Side-chain chemistry at a nanobody interface with nitrate reductase

A surface that mixes hydrophobic and charged groups poses a double problem: a binder must cover the nonpolar atoms while leaving the polar ones either a partner or access to water. The site considered here, on a nitrate reductase from Paenibacillaceae, is such a surface. It is largely helical, with aromatic, aliphatic and charged side chains close together.

The target sequence, possibly one domain of the protein, is: MMNDLSVVRSLELPHGYIAAGYVRNYIWDYLHGYHTRTPLNDIDVIYYNKEELDEEVEKKLEQQLKQATGNPLWSVKNQARMHIQNGNRPYLSIQDAISYWPETATAVAITLEADNRISYVCPHGLDDMFECRVRQSPLFKDEAYYQKRVRGKQWEAIWPKLTFIGL

The starting binder, a nanobody of 119 residues, is: EVQLVESGGGVVQPGGSLRLSCAASGFTFSDYGMSWVRQAPGKGPEWVSWIDGDGDLIFYADSVKGRFTISRDNSKNTLYLQMNSLRPEDTALYYCATDANGLLGLRSSSQGTLVTVSS

This is the structural model for those sequences.
């Protein structure tokens, strides 16, 4: 965790965070008493820069992270342009952007501050994450997509303590 | 056998401070996340804060964020909660919990430590 956060901080991204499954899975691994982290599908890096919307900047940052770490799982997305992909109004901030993510427990982001403290953003709070509840986010309106996504993830095979709301 | 023993509770006036301690034994303390949980009279348990095994990632409930600080000393197998700017609504039985059995809020044989905030 600290090594990944340090590498991302070195990019000096405007409002740069590691988010989503990286954070959620880390907590659920702890809550299940796992000593080693369960495998990740990706490492989601997000940032917010209205002044540079070119997707090629994101791809270059991805390649820098992959080269620096030897890890192919890095993903980098500027949240200031993601409303087009997601069919939403322009986002105002990281907190605004992640508030539209499909699950409340997925809508969490962490960053390493200059003083090495970890700070976080969680627009839907932390109760569902810490109570092992999978819940559709209030601002994510596509119930059918949520249901299909969660059924396809098969998270209960990894984290048997999870309960699923709205399935 | 996992044992968690809380201490440091007491009676304080609003705006006061207390530091709670939780002494842990019977498991490899640094391998597991730790929580503080509180239960006010006549209410269900309320999660207060969580800290990972290394003490790097920390989360707070909104009701205590900015006023409470969780920490741990892995060399002493001890968890702490520094509580500042205490309010009457912080009155509760406080207990620590470990992730050692894969459950947040796992209760030990401990009874917790009582914090009373009143003028």

Residues are numbered sequentially along each chain, not by an antibody convention. Every structure and outcome below is a computational prediction, and none is a laboratory measurement. Each mutant is made from, and compared with, the best design so far.

The first mutant, Y32→M, replaces a binder tyrosine that lies against target loop residues G33 and H35 and hydrogen-bonds to the latter. Relative to the starting design, predicted binding is about equivalent, and the substitution is not kept. Methionine only grazes target Y30, G33 and H35, which suggests that the tyrosine's hydrogen bond adds little.

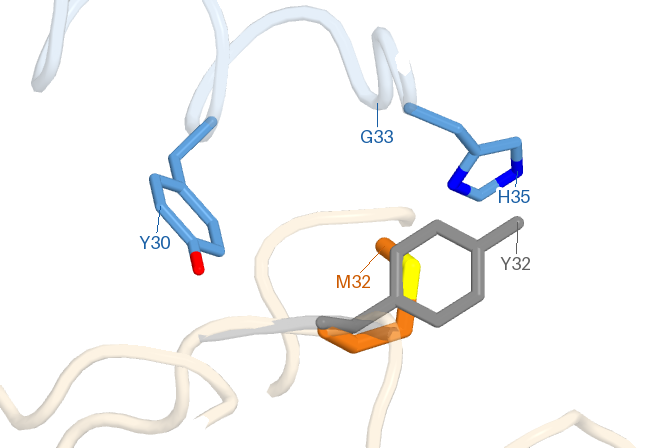
Y32→M near target Y30, G33 and H35, with the old side chain gray, the new one orange and target residues blue. Dashes in these pictures mark polar contacts in a single prediction; a bond that most other predictions lack is treated as absent in the text.

G53→L adds a side chain to a glycine whose backbone hydrogen-bonds to target Y30. It renders the binder far less potent in predicted binding. The hydrogen bond disappears, leucine hardly reaches target Y26, and binder D31, D52 and D99 lose contact with target H35, Y30 and L31, respectively. The loop probably cannot accommodate this bulk and stay seated.

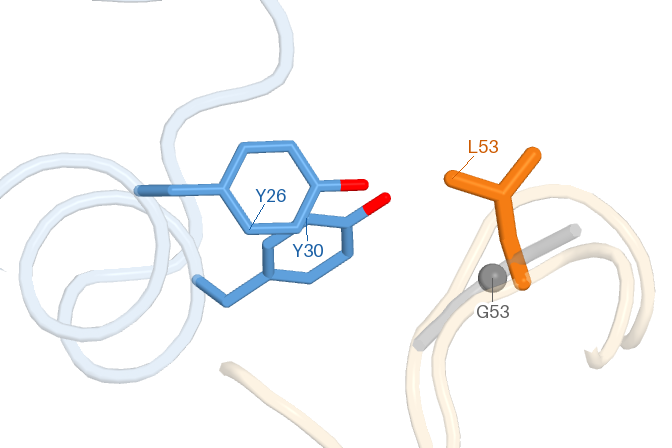
G53→L beside target Y26 and Y30.

D52→G/A100→K replaces an aspartate that hydrogen-bonds to target Y26 and rests against both Y26 and Y30, along with an alanine that has no consistent partner. The pair pushes predicted binding downward. Glycine retains only a faint contact with target Y30, and lysine finds no steady partner. Losing the aspartate's interactions is the likelier cause, although the two effects are not separated.

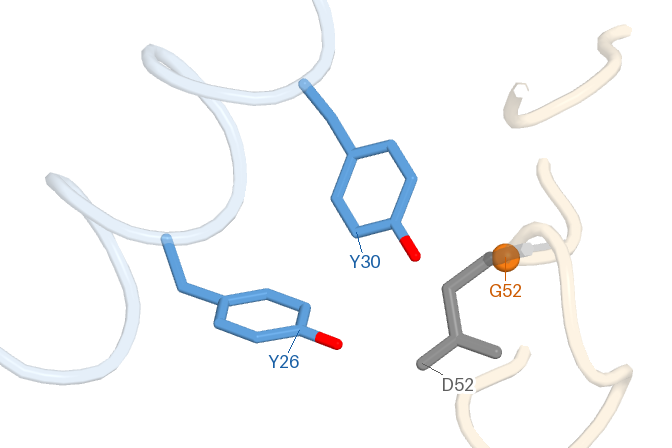
D52→G beside target Y26 and Y30.

Y32→T/L104→R changes the tyrosine lying on target G33 and H35 and a leucine that brushes target F130. In silico, affinity improves over the starting design, and both substitutions are carried forward. Threonine only skims target Y30, but arginine forms salt bridges with target D127 and E131, and binder L103 settles against target F130. A positive charge beside this acidic helix plausibly explains the gain, though threonine may contribute.

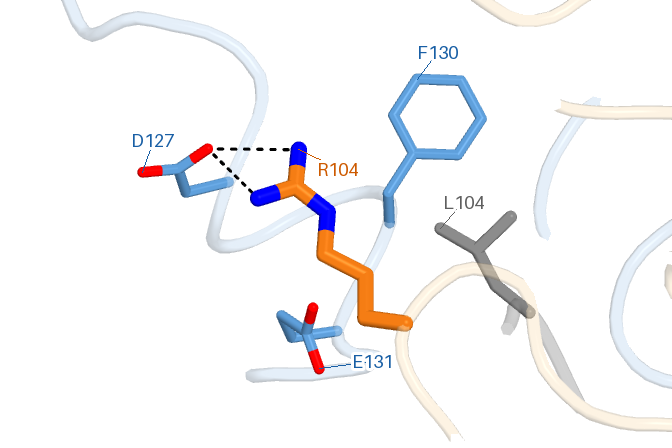
L104→R with target D127, F130 and E131, the old binder superimposed on the new pose.

F59→M exchanges a ring that sits among target I27, Y120, L126 and F130. With methionine, the binder is predicted to grip better, and this becomes the best design so far. The same partners remain, and binder L57 now also reaches target I27. A flexible, unbranched side chain may fit this hydrophobic patch more comfortably than a rigid ring.

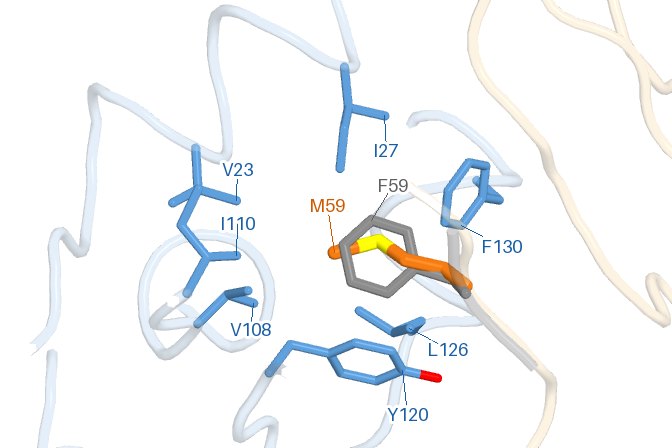
F59→M among target I27, Y120, L126 and F130.

G33→D/D99→T alters a binder glycine in slight contact with target Y30 and an aspartate that lies against target Y30 and L31. Compared with the best design so far, predicted binding is far weaker. No reliable pose emerges, so contacts cannot explain the loss. Crowding a new carboxylate against target Y30 and removing the aspartate's packing are both possible causes.

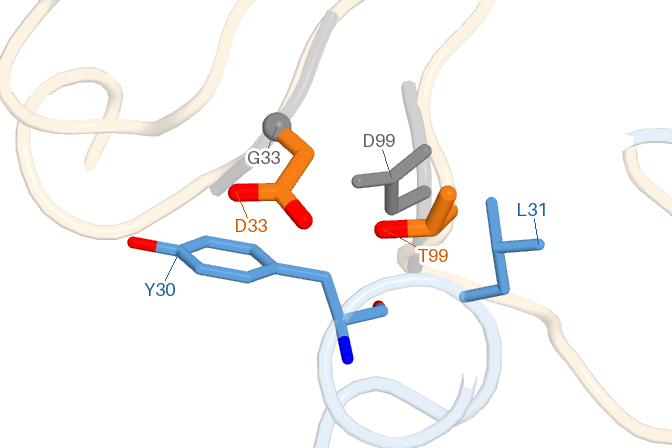
G33→D/D99→T near target Y30 and L31, the mutant superimposed on the earlier design's pose.

R104→H replaces the arginine, which in the model of the best design so far only grazes target E131, without the earlier salt bridges. The substitution leaves a binder expected to bind less potently. Histidine does lie against target E131, but it is mostly uncharged at neutral pH, so charge may matter more here than close contact.

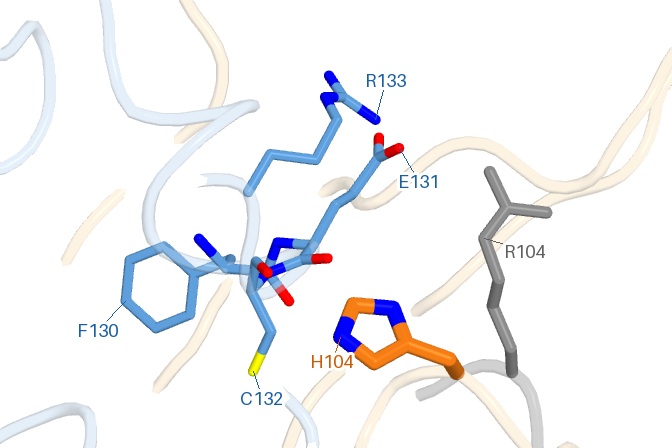
R104→H near target F130, E131, C132 and R133.

G53→S/M59→F modifies the glycine bonded to target Y30 and returns phenylalanine to the patch formed by target I27, Y120, L126 and F130. Together they move computed binding downward. Serine touches and hydrogen-bonds to target Y30, phenylalanine keeps methionine's partners, and binder L103 gains target E131, but binder L57 loses target I27. Reversing the earlier gain at position 59 could suffice as an explanation, leaving serine's effect uncertain.

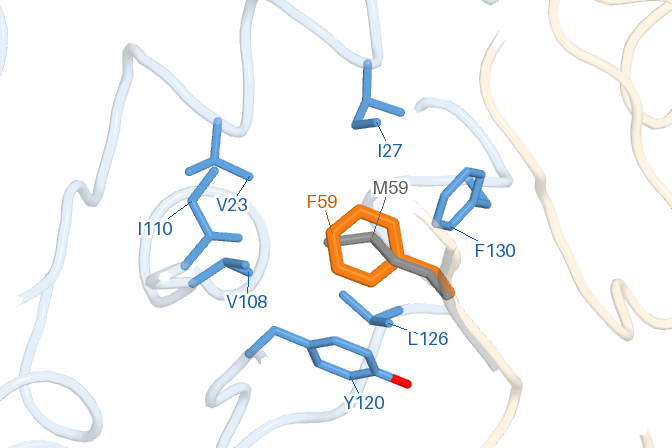
M59→F among target I27, Y120, L126 and F130.

W50→Y/D52→S shrinks both a tryptophan spanning target I27, Y30 and F130 and the aspartate bonded to target Y26. Modelled affinity declines sharply relative to the best design so far. The nanobody adopts a different pose, with tyrosine against target R89 and serine lacking a stable partner. The original pair probably helps anchor the binder on this helix.

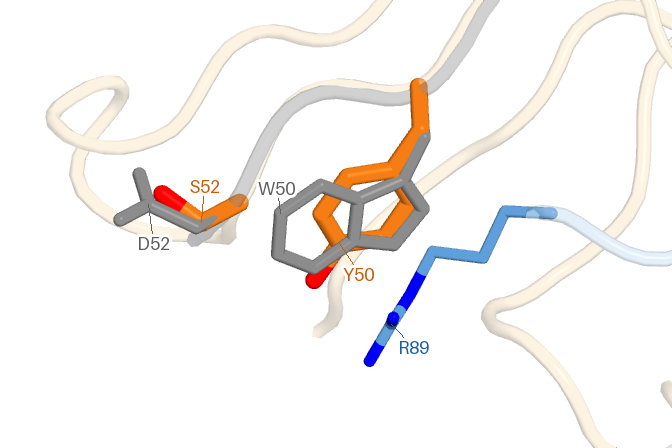
W50→Y/D52→S with target R89, the old binder superimposed on the new pose.

M59→L puts a branched side chain where methionine meets target I27, Y120, L126 and F130. With leucine, the predicted grip is worse. The partners are unchanged and do not account for the difference. Since both leucine and phenylalanine fall behind methionine, shape and flexibility seem to matter in addition to hydrophobicity.

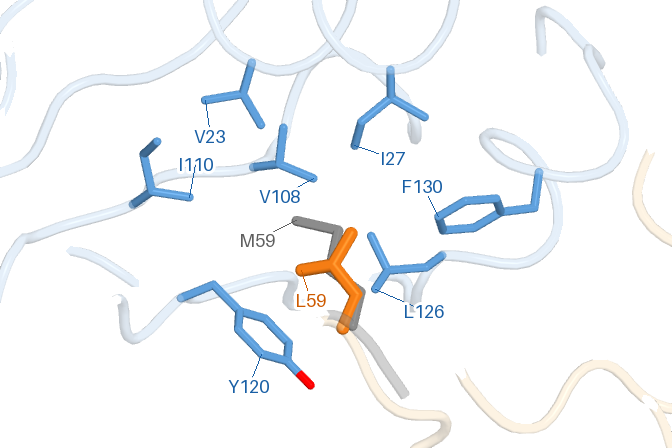
M59→L among target I27, Y120, L126 and F130.

D52→W/I58→V enlarges the aspartate beside target Y26 and Y30 and trims an isoleucine that scarcely meets target Y120. Against the best design so far, computed binding is much weaker. Valine remains marginal, while tryptophan contacts target M1, M2, Y26 and I118 and still hydrogen-bonds to Y26. New hydrogen bonds link binder S35, W47 and D56 to target Y30, E131 and I118, respectively. However, binder G53 loses its bond to target Y30, and binder L57 leaves target M1 and Y26. The indole appears to gain its contacts by displacing more useful ones.

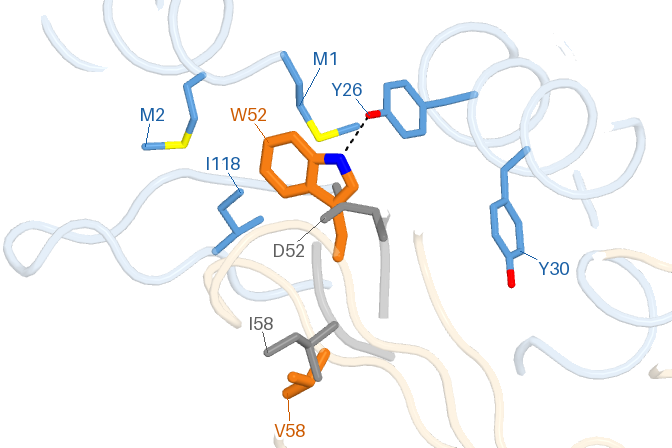
D52→W/I58→V with target M1, M2, Y26, Y30 and I118.

D52→Y changes only the aspartate that rests on target Y26 and Y30. It makes predicted binding far less potent. The mutant cannot be placed with confidence, so the structural cause is unknown, but a change at this position alone is enough for a large loss. A ring may be too bulky beside the two target tyrosines.

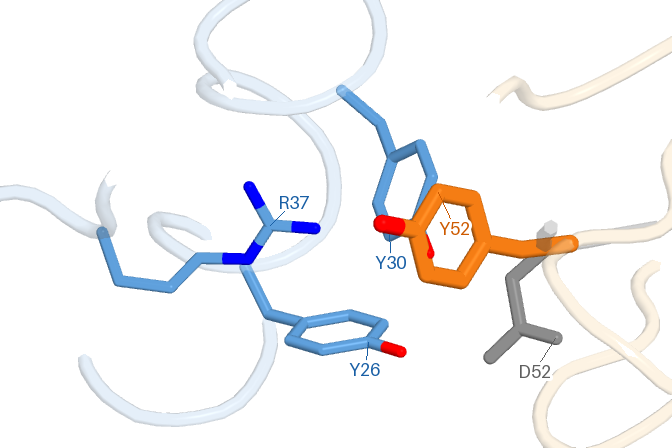
D52→Y near target Y26, Y30 and R37, the mutant superimposed on the earlier design's pose.

D31→Y replaces an aspartate that now lightly touches target Y30 and H35. In essence, it pushes predicted binding down. Tyrosine lies against target H35, and this closer contact does not explain the decline. A small charged residue may simply suit what is probably a solvated edge.

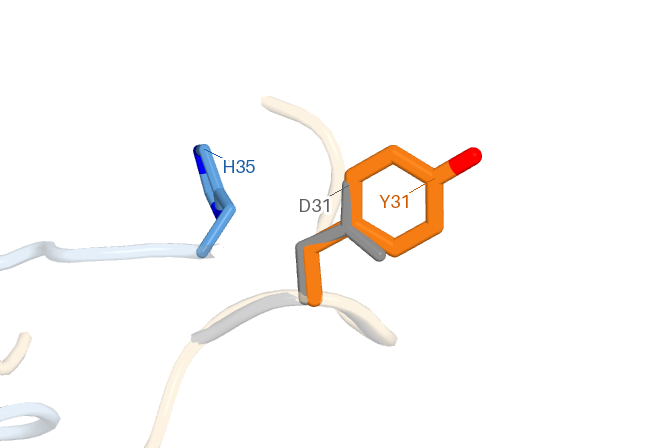
D31→Y beside target H35.

T32→M/D52→L changes the threonine skimming target Y30 and gives the aspartate bonded to target Y26 a nonpolar substitute of similar shape. In silico, affinity falls far below that of the best design so far. Methionine has no consistent partner, and leucine touches target Y26 without a hydrogen bond. Binder S35 gains a bond to target Y30, but binder G53 loses its own, and binder L57 leaves target Y26 and I27. Methionine was tolerated at position 32 earlier, so the missing carboxylate is the stronger suspect.

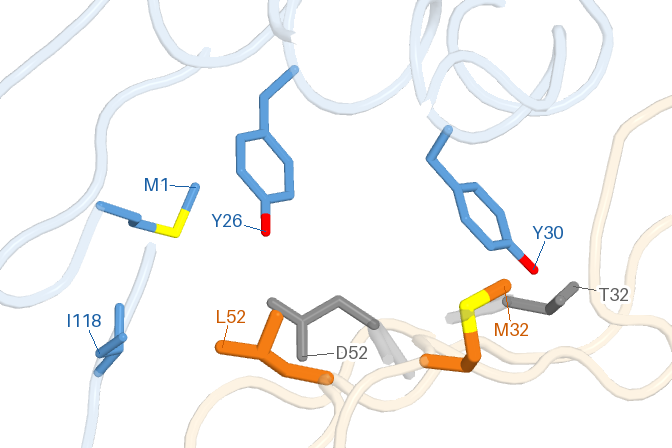
T32→M/D52→L with target M1, Y26, Y30 and I118.

L103→P replaces a leucine resting on target F130. With proline, the binder is expected to hold the target better, and the substitution is carried forward. Proline lies against a different surface, target H32, Y34 and P160. The backbones of binder G102 and G105 hydrogen-bond to target K161, and binder R104 meets target P160. By restricting the backbone, proline probably favors a loop shape that presents these groups together.

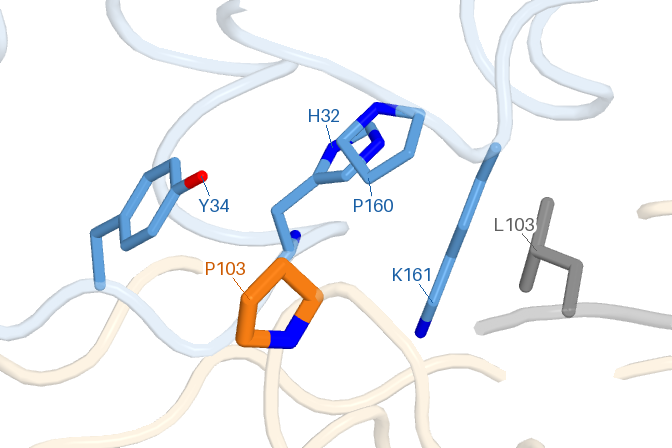
L103→P with target H32, Y34, P160 and K161, the old binder superimposed on the new pose.

D52→I/G102→H changes the aspartate bonded to target Y26 and the glycine bonded to target K161. Compared with the best design so far, predicted binding is far weaker. The pose shifts, with isoleucine against target Y26, histidine against target L31, and neither hydrogen bond retained. Binder S35, W47 and D56 gain the bonds seen with D52→W/I58→V, while binder G53 loses target Y30 and binder L57 loses target Y26 and I27. Either substitution could unseat its loop.

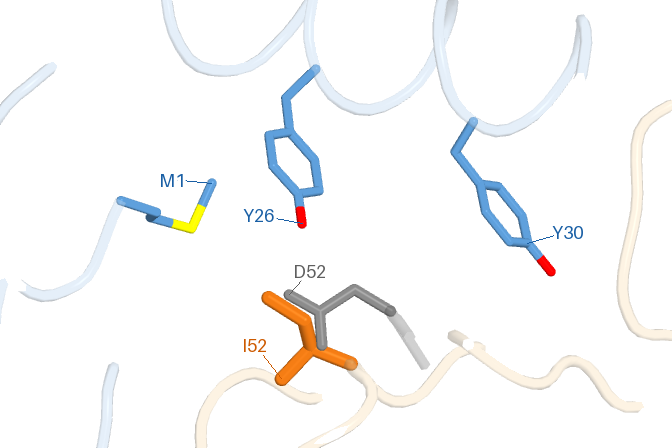
D52→I with target M1, Y26 and Y30.

T32→I/D52→L puts aliphatic side chains in place of the threonine near target Y30 and the aspartate on target Y26 and Y30. The pair renders modelled binding much less potent. There is no dependable pose to interpret, but the loss agrees with every other mutant lacking binder D52.

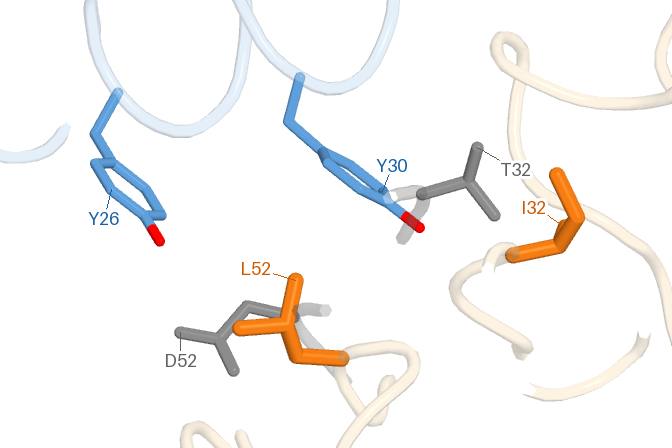
T32→I/D52→L near target Y26 and Y30.

The best design overall carries Y32→T/F59→M/L103→P/L104→R. Its interface is confidently modelled, and it is predicted to bind far better than the starting design.

Its sequence is: EVQLVESGGGVVQPGGSLRLSCAASGFTFSDTGMSWVRQAPGKGPEWVSWIDGDGDLIMYADSVKGRFTISRDNSKNTLYLQMNSLRPEDTALYYCATDANGPRGLRSSSQGTLVTVSS

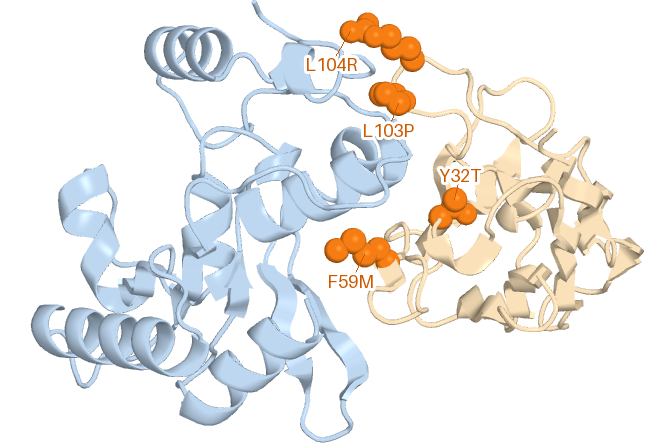
The final complex, with the target pale blue, the binder pale orange and side chains that differ from the start as orange spheres.

The predictions favor a binder that covers target I27, L126 and F130 with a hydrophobic group made up of binder W47, W50, L57 and M59, with flexible methionine preferred to phenylalanine or leucine at position 59. Beside this group they favor hydrogen bonds to the target's tyrosines: a small acidic side chain at binder position 52 for target Y26, the backbone of binder G53 for target Y30, and the backbone of binder Y60 for target Y120. In the binder's third loop, they favor proline at 103 and arginine over histidine at 104, with target K161 held by the backbones of binder G102 and G105 and a salt bridge from binder D99.

Binder position 32 appears comparatively tolerant. The changes to avoid, on these predictions, are replacing binder D52, placing a bulky residue at 53 or a tyrosine at 31 and, less certainly because they were only changed in pairs, disturbing binder G33, W50 or D99. Additional contacts are a poor trade when they disrupt the arrangement around target Y26 and Y30.